A binder for this site on the PPOX class F420-dependent oxidoreductase from Actinomycetes faced a mixed chemical problem. Aromatic side chains, strand backbone and charges of both signs lay close together, so the binder had to cover nonpolar surface without leaving polar groups buried and unpaired.

Target sequence: MTATTDEELERLGAATYVSLTTFRRDGRAVATPVWASREADALWVWTEAGSGKVKRLHHDSRVLLAPCDARGRLQGAHVEGTARVSSAPEDLERVTRLHAAKYRLAFHAWRTLGRLVRGLPEYVAVEITLP

Starting nanobody (VHH) sequence: QLQLVESGGGLVQAGGSMRLSCAASGYYDPDAWGWHRQAPGKQRELVAKIFNGKTDYDDSVKGRFTISRDNTKNTVYLQMNSLKVEDTAVYYCAALFDIITGPVYWGQGTQVTVSS

Predicted starting complex, target first:
């Protein structure tokens, strides 16, 4: 791994939110502020399996990443990456452990989510690697 | 920058209908949407929500209100039929852009007034 790639992963892994850009079939970009956690040479995202971002990744694995605030306001330059969507138990364990360590109390916060969404969502892990 | 903009509120007679809209700015695609309302002196209450195509409603509005979304316009709607005076409130749009990340993002609200 190059020093530049390590610096980009460190920058993204240190940010509270990362703007994850995925692409529609027609090429239009869609951005979502997400949590992301770094382990080794990858950035990991944990999200709902039926979400628009996951549907887009099944068609186009390219992503753009940039640090952002909770509202999606960019705080740095975009970096290109490639996403791998996984429902494997070991990948789900990895991403949830990484998020629990990084986001601590916020990771376990439940109350606001219950006001908007109730149910038992199916989750996936998204492993993002940089060139 | 992300903004939620509600529109469609106003004055309506009891028994009437009204449609509220809420649009997310920019290139965002929320995972989930909701409508809340707050009458003067009362707590804000959930009215309707939509997540992954599934809808849920407060008992007080079931059969009268319908939440729907237009993914192409990044917009959620609340169709309110058979309006009653007790439906008078400020209606707030809420969005959750990623179910894991939170937090809930709120619009500024739109007044709905139902006269008898």
């Amino acid at each position: 791994m190059t020093a530049t790639t390590d610096e980009e992963l460190e920058r993204l892994g240190a940010a509270t939110y990362v703007s994850l850009t995925t692409f529609r079939r027609d090429g239009r970009a869609v951005a979502t502020p997400v949590w992301a956690s770094r382990e080794a040479d990858a950035l990991w995202v944990w999200t709902e399996a039926g979400s628009g971002k996951v549907k887009r990744l099944h068609h186009d694995s390219r992503v753009l990443l940039a640090p952002c605030d909770a509202r999606g306001r960019l705080q740095g330059a975009h970096v290109e990456g490639t996403a791998r969507v996984s429902s494997a138990p070991e990948d789900l364990e990895r991403v949830t452990r990484l998020h629990a360590a990084k986001y601590r109390l916020a990771f376990h916060a439940w109350r606001t989510l219950g006001r908007l969404v109730r149910g038992l969502p199916e989750y996936v892990a998204v492993e993002i690697t940089l060139p | 920058q992300l903004q939620l903009v509600e529109s469609g509120g106003g004055l309506v007679q009891a028994g009437g209908s009204m449609r509220l809209s809420c649009a997310a700015s920019g290139y965002y695609d929320p995972d989930a949407w909701g409508w809340h309302r707050q009458a003067p002196g009362k707590q804000r209450e959930l009215v309707a929500k939509i997540f992954n195509g599934k809808t849920d409603y407060d008992d007080s509005v079931k059969g009268r209100f319908t939440i729907s979304r237009d993914n192409t316009k990044n917009t959620v709607y609340l169709q309110m039929n058979s309006l009653k005076v007790e439906d008078t409130a400020v209606y707030y749009c809420a969005a959750l852009f990623d179910i894991i990340t939170g937090p809930v993002y709120w619009g500024q609200g739109t007044q709905v007034t139902v006269s008898s």

All structures and binding effects described here were computed, not measured. Residues are numbered sequentially along each chain, without an antibody numbering scheme. Each mutant was made from, and compared with, the best design so far, called the baseline.

## Mutant 1: position 101

The first mutation was T to I at position 101, in CDR3. The threonine lay against target Y17 and W35 and hydrogen-bonded to the W35 backbone. With isoleucine, the modelled complex appeared less stable than the baseline, which was kept. No reliable pose emerged, but losing the hydroxyl probably cost the hydrogen bond.

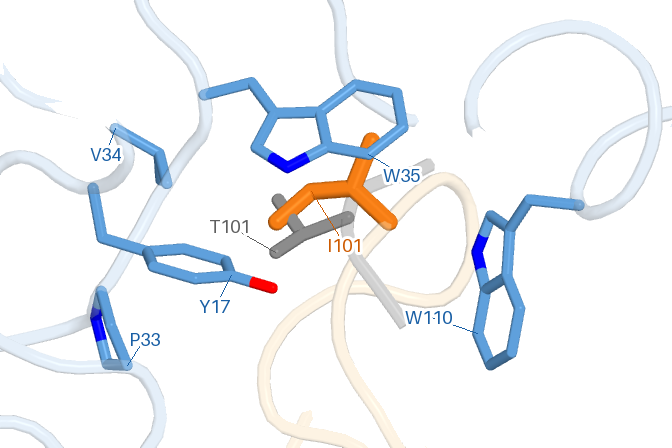
T to I at position 101, with the old side chain gray, the new one orange and target residues, including Y17, V34 and W35, blue. Throughout, dashed lines are the polar contacts of just the one model drawn; only those that persist from model to model count as bonds in the text.

## Mutant 2: position 31

D to S at position 31 replaced a CDR1 aspartate that formed a salt bridge with target K53. Against the baseline, the mutant was predicted to be worse and was dropped. Its placement was uncertain, though a neutral serine would presumably be a poorer partner for the lysine.

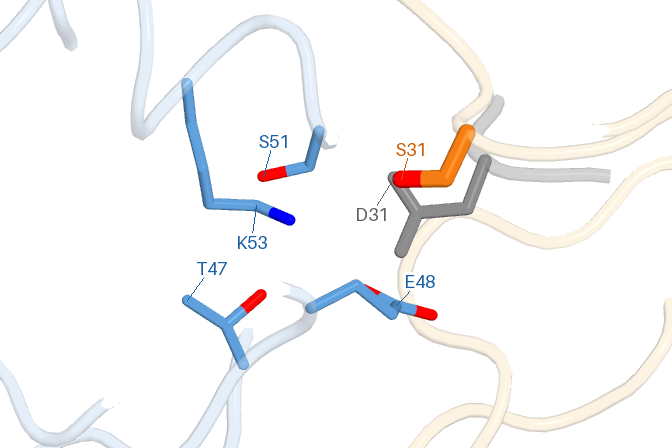
D to S at position 31, with target T47, E48, S51 and K53.

## Mutant 3: position 51

F to Y at position 51 added a hydroxyl to a CDR2 ring that touched target E48, V117 and P121. The mutation had little predicted effect on binding and was not kept. Tyrosine hydrogen-bonded to E48 but lost P121, while binder I100 exchanged target W35 for T47. These gains and losses may have cancelled.

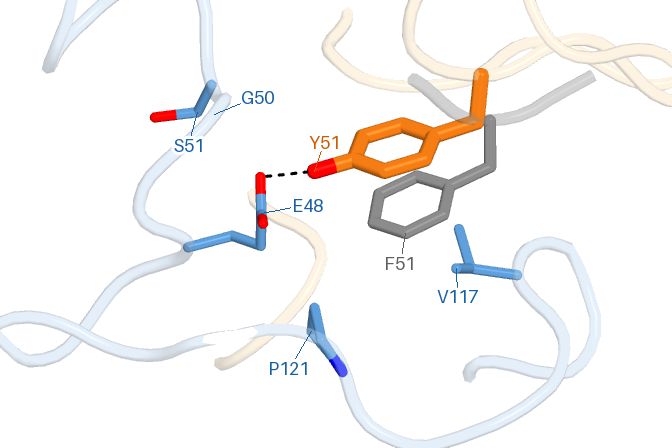
F to Y at position 51, with target E48, V117 and P121.

## Mutant 4: position 105

Y to W at position 105 enlarged a CDR3 ring resting on target R71. The modelled complex appeared about as stable as the baseline, so tyrosine stayed. Tryptophan reached target A70 as well as R71, but the extra contact seemed to be worth little.

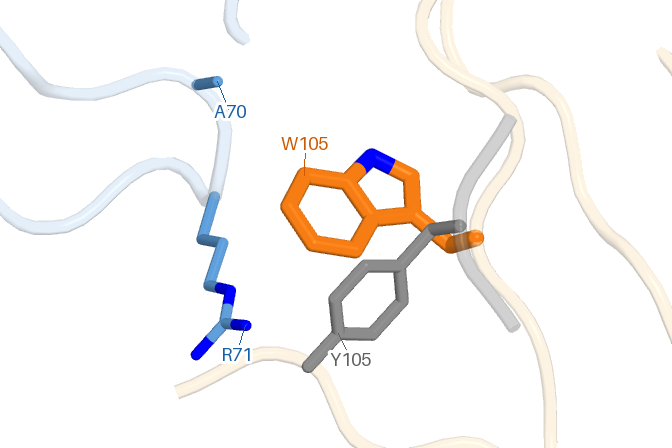
Y to W at position 105, with target A70 and R71.

## Mutant 5: position 97

F to E at position 97 replaced a CDR3 ring that only grazed target T32, P33 and K53. The prediction placed this mutant below the baseline, and it was set aside. Glutamate could not be positioned reliably. Despite the nearby lysine, the cost of stripping water from a carboxylate may have outweighed any attraction.

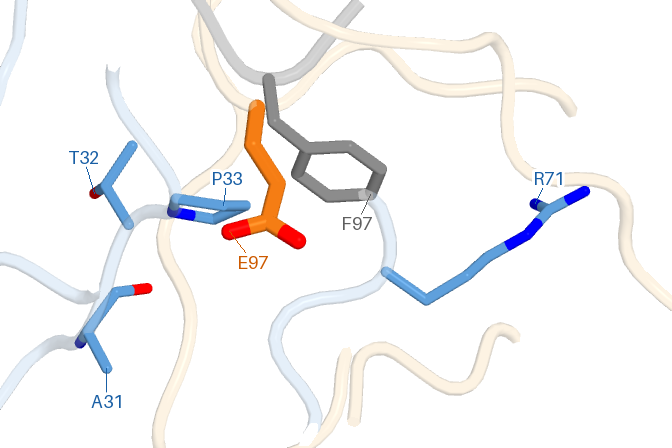
F to E at position 97, with target A31, T32, P33 and R71.

## Mutant 6: position 99

I to Q at position 99 altered a CDR3 residue lying against target E48, V117 and P121. The mutation was predicted to impair binding, and isoleucine was retained. No dependable structure resulted, but a polar amide plausibly suited the valine and proline less well than hydrocarbon did.

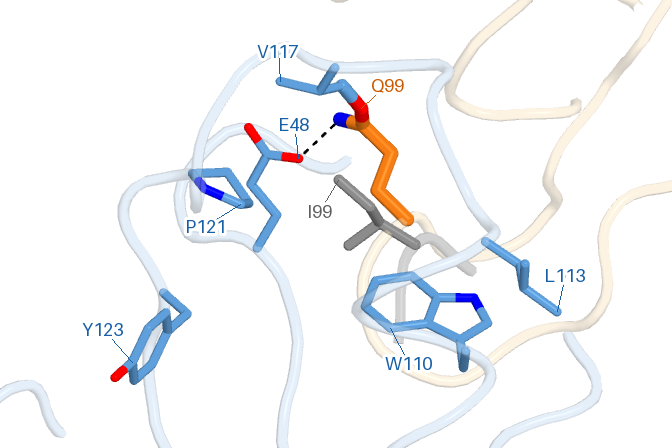
I to Q at position 99, with target E48, W110, V117 and P121.

## Mutant 7: position 100

I to Y at position 100 changed a CDR3 residue nestled among target W35, W46 and Y123. Carrying tyrosine, the complex was computed to be less stable, so the baseline stood. The new contacts were unresolved, although a rigid ring may have been too bulky for this space.

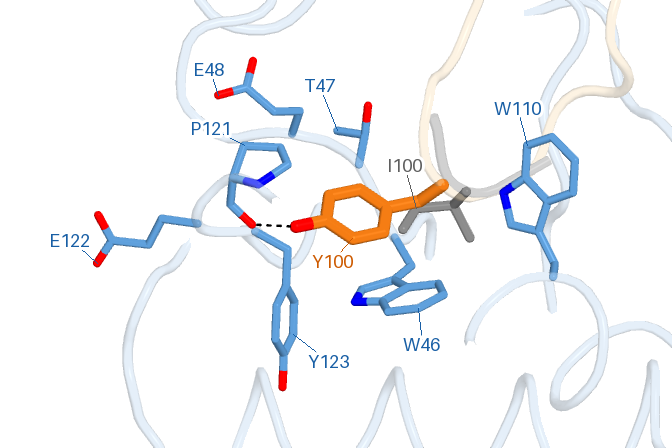
I to Y at position 100, with target W46, W110 and Y123.

## Mutant 8: position 101

T to S at position 101 removed a methyl group from the threonine that touched target Y17 and W35 and bonded to the W35 backbone. The mutant was predicted to be better and became the baseline. Serine kept that hydrogen bond, added another to W35 through its own backbone, and lay against target V34 and W35. Binder I100 also reached target T47. Keeping the hydroxyl without the branch probably let the loop settle more closely.

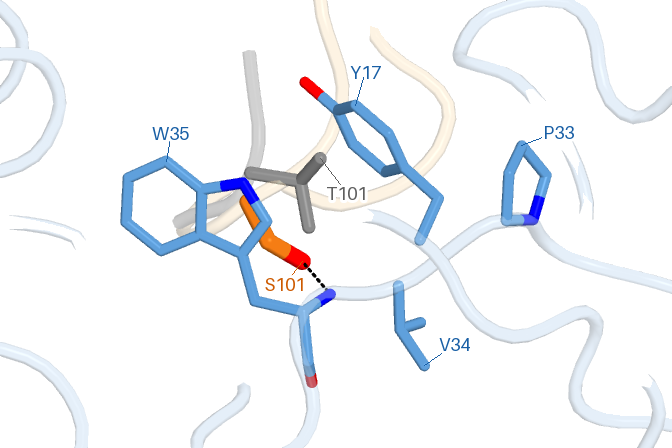
T to S at position 101, with target Y17, P33, V34 and W35.

## Mutant 9: positions 28, 49, 99 and 101

This mutant combined Y to V at position 28, K to Y at position 49, I to Y at position 99 and S to L at position 101. In CDR1, Y28 had brushed target V30 and A31, and in CDR2, K49 had touched target L116. Binder I99 had contacted target E48, W110, V117 and P121, and S101 had bonded to target W35.

Together, the mutations were predicted to impair binding severely, and none was kept. There was no trustworthy pose. Losing the hydroxyl at position 101 may have contributed, but the effects could not be separated.

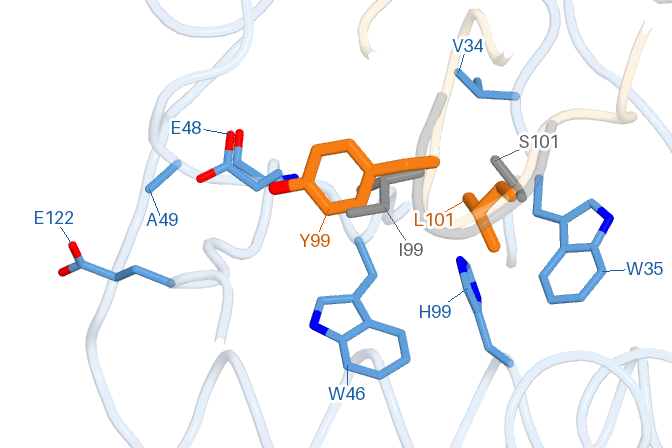
S to L at position 101 and I to Y at position 99, laid onto the earlier design's pose, with target V34, W35, W46 and E48.

## Mutant 10: position 97

F to L at position 97 replaced the ring that now skimmed target T32 and K53. With leucine, the modelled complex appeared far more stable, and it became the baseline. Leucine settled against target P33, and binder D29 gained packing against target R56. A smaller side chain that remained nonpolar seemed to fit the proline better than either phenylalanine or glutamate.

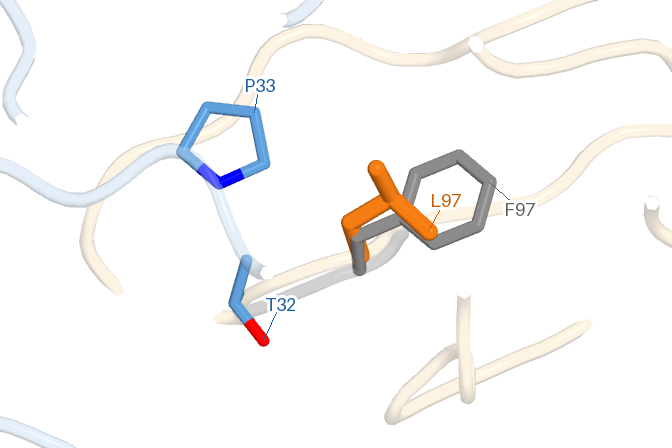
F to L at position 97, with target T32 and P33.

## Mutant 11: positions 26, 99, 100 and 102

The mutations were G to D at position 26, I to E at position 99, I to W at position 100 and G to Y at position 102. In CDR1, G26 had no steady partner, and in CDR3, G102 only grazed target Y17. Binder I99 touched target E48 and W110, while I100 met target W35, W46, T47, W110 and Y123.

The mutant was predicted to be far worse than the baseline and was discarded. Its pose was uncertain, leaving repulsion from target E48 and crowding at binder position 100 as possible causes.

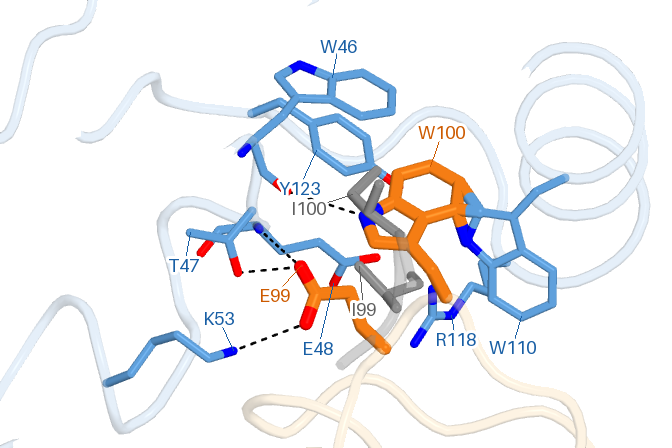
I to W at position 100 and I to E at position 99, with target W46, E48, W110 and Y123.

## Mutant 12: positions 26, 31, 52 and 102

Here G to F at position 26 accompanied D to T at position 31, N to V at position 52 and G to D at position 102. The glycines had made little or no contact, whereas binder D31 had paired with target K53, and N52 in CDR2 had hydrogen-bonded to target E48.

The set was predicted to weaken binding greatly, so the baseline remained. No clear binding mode emerged. Lost polar pairings or backbone strain from replacing the glycines could have been responsible.

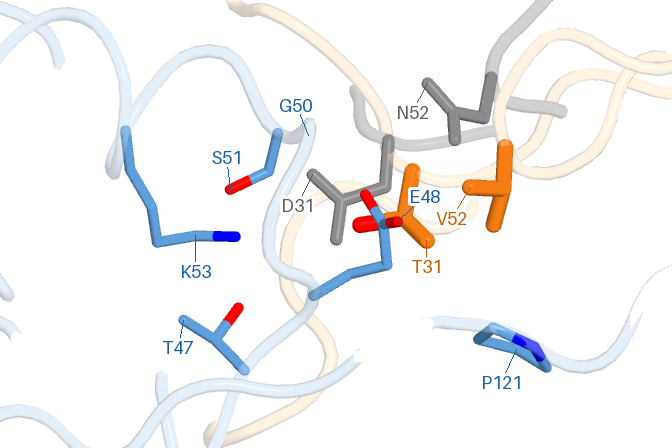
D to T at position 31 and N to V at position 52, laid onto the earlier design's pose, with target E48, S51 and K53.

## Mutant 13: positions 28, 51, 98 and 101

This mutant combined Y to F at position 28, F to R at position 51, D to E at position 98 and S to Y at position 101. Binder Y28 had touched target A31, and F51 had touched target E48 and P121. In CDR3, D98 had bonded to target T47 and K53, and S101 to target Y17 and W35.

Carrying all four, the modelled complex appeared more stable and became the baseline. Binder F28 added contact with target G72, R51 formed a salt bridge with target E48, and E98 kept its bonds while leaning on target T47. Binder Y101 spread across target V34, W35, W46 and W110, hydrogen-bonding to the W35 and W46 backbones.

Elsewhere, binder D29 exchanged packing on target R56 for a salt bridge with R24, and D31 approached target S51 and the like-charged E48. Binder N52 lost its bond to E48, and P103 its contact with target A70. The new salt bridges and aromatic packing probably outweighed these costs, though this comparison credited no single mutation.

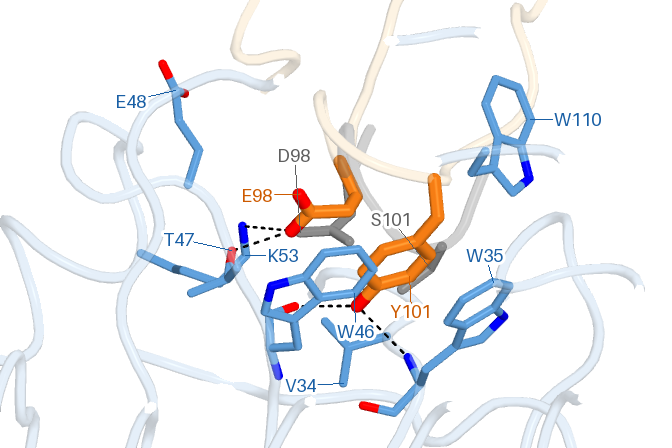
S to Y at position 101 and D to E at position 98, with target W35, W46, T47, K53 and W110.

## Mutant 14: position 100

I to G at position 100 removed the side chain lying against target W46, T47, E48 and Y123. The prediction fell far below the baseline, and isoleucine stayed. The binder could not be placed with confidence. Glycine presumably left a gap where tyrosine had been too large.

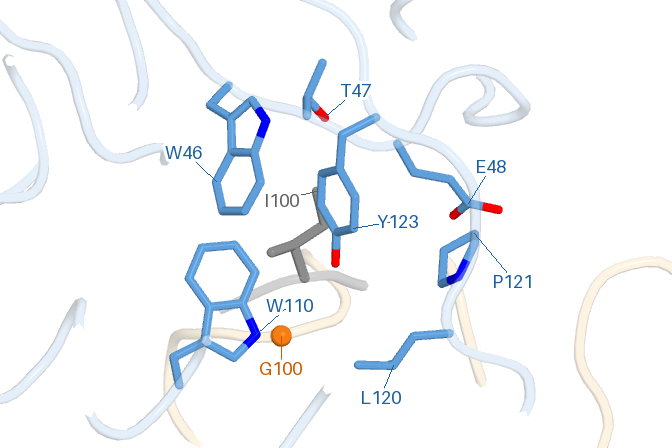
I to G at position 100, with target W46, T47, E48 and Y123.

## Mutant 15: positions 31, 97, 100 and 102

The mutations were D to Y at position 31, L to T at position 97, I to V at position 100 and G to A at position 102. Binder D31 had engaged target S51, G52 and K53, and L97 had covered target P33. Binder I100 had sat against target W46, T47, E48 and Y123, and G102 had brushed target W110.

The combination was predicted to impair binding severely and was rejected. In a shifted pose, binder Y31 hydrogen-bonded to target E48 and R118, T97 still touched P33, and V100 merely grazed target A70. Binder Q1 and L2 lost contacts with target R71. Losing the salt bridge at position 31 and the packing at 100 probably mattered, although neither change was isolated.

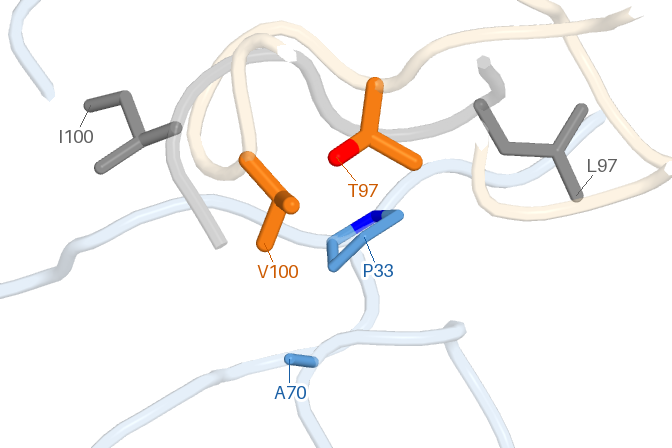
I to V at position 100 and L to T at position 97, with the old binder laid onto the new pose beside target P33 and A70.

## Mutant 16: position 98

E to D at position 98 shortened the glutamate that lay against target T47, hydrogen-bonded to it and paired with target K53. With aspartate, the modelled complex appeared far less stable than the baseline, so glutamate was retained.

Aspartate kept both polar links but lost the packing. Binder D31 lost its K53 salt bridge along with its closeness to target E48, and Y101 lost its bond to the target W35 backbone. In this background, glutamate's extra methylene seemed to let neighbouring contacts form together.

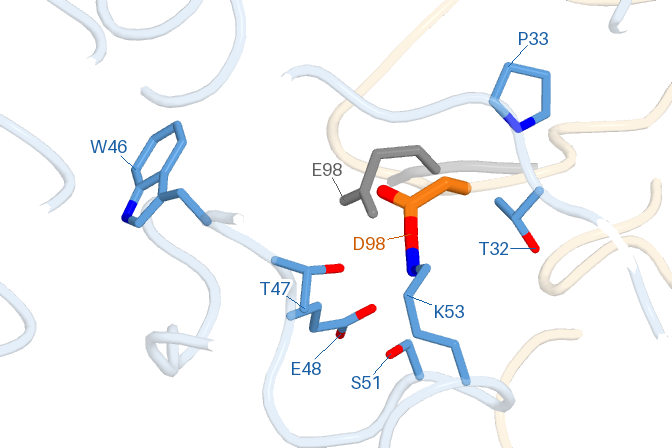
E to D at position 98, with target T47, E48, S51 and K53.

## The resulting interface

The best design was mutant 13, predicted to bind far better than the start. It carried Y to F at position 28, F to R at position 51, F to L at position 97, D to E at position 98 and T to Y at position 101.

Final sequence: QLQLVESGGGLVQAGGSMRLSCAASGYFDPDAWGWHRQAPGKQRELVAKIRNGKTDYDDSVKGRFTISRDNTKNTVYLQMNSLKVEDTAVYYCAALLEIIYGPVYWGQGTQVTVSS

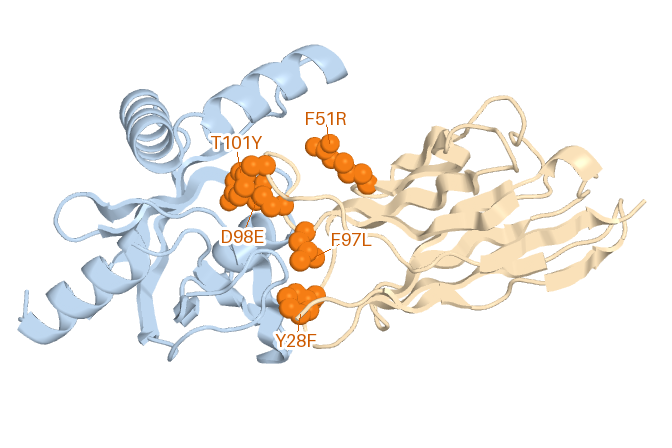
The whole final complex, with the target pale blue, the binder pale orange and side chains that differ from the start as orange spheres.

The predictions favored an interface centred on CDR3. They preferred leucine at position 97 against target P33, glutamate at 98 reaching target T47 and K53, and isoleucines at 99 and 100, the latter fitted against target W46 and Y123. At 101, they favored a hydroxyl able to reach the target backbone, supplied by serine or, alongside other mutations, tyrosine.

Around this core, aspartate was favored at binder position 31 to pair with target K53. Arginine at 51 opposite target E48 and phenylalanine at 28 belonged to the best design but were never tested alone, and position 105 accepted tyrosine or tryptophan. The predictions argued against removing the charge at 31, placing polar side chains at 97 or 99, shortening 98 in the final setting, making 100 much larger or smaller, and putting a purely aliphatic side chain at 101.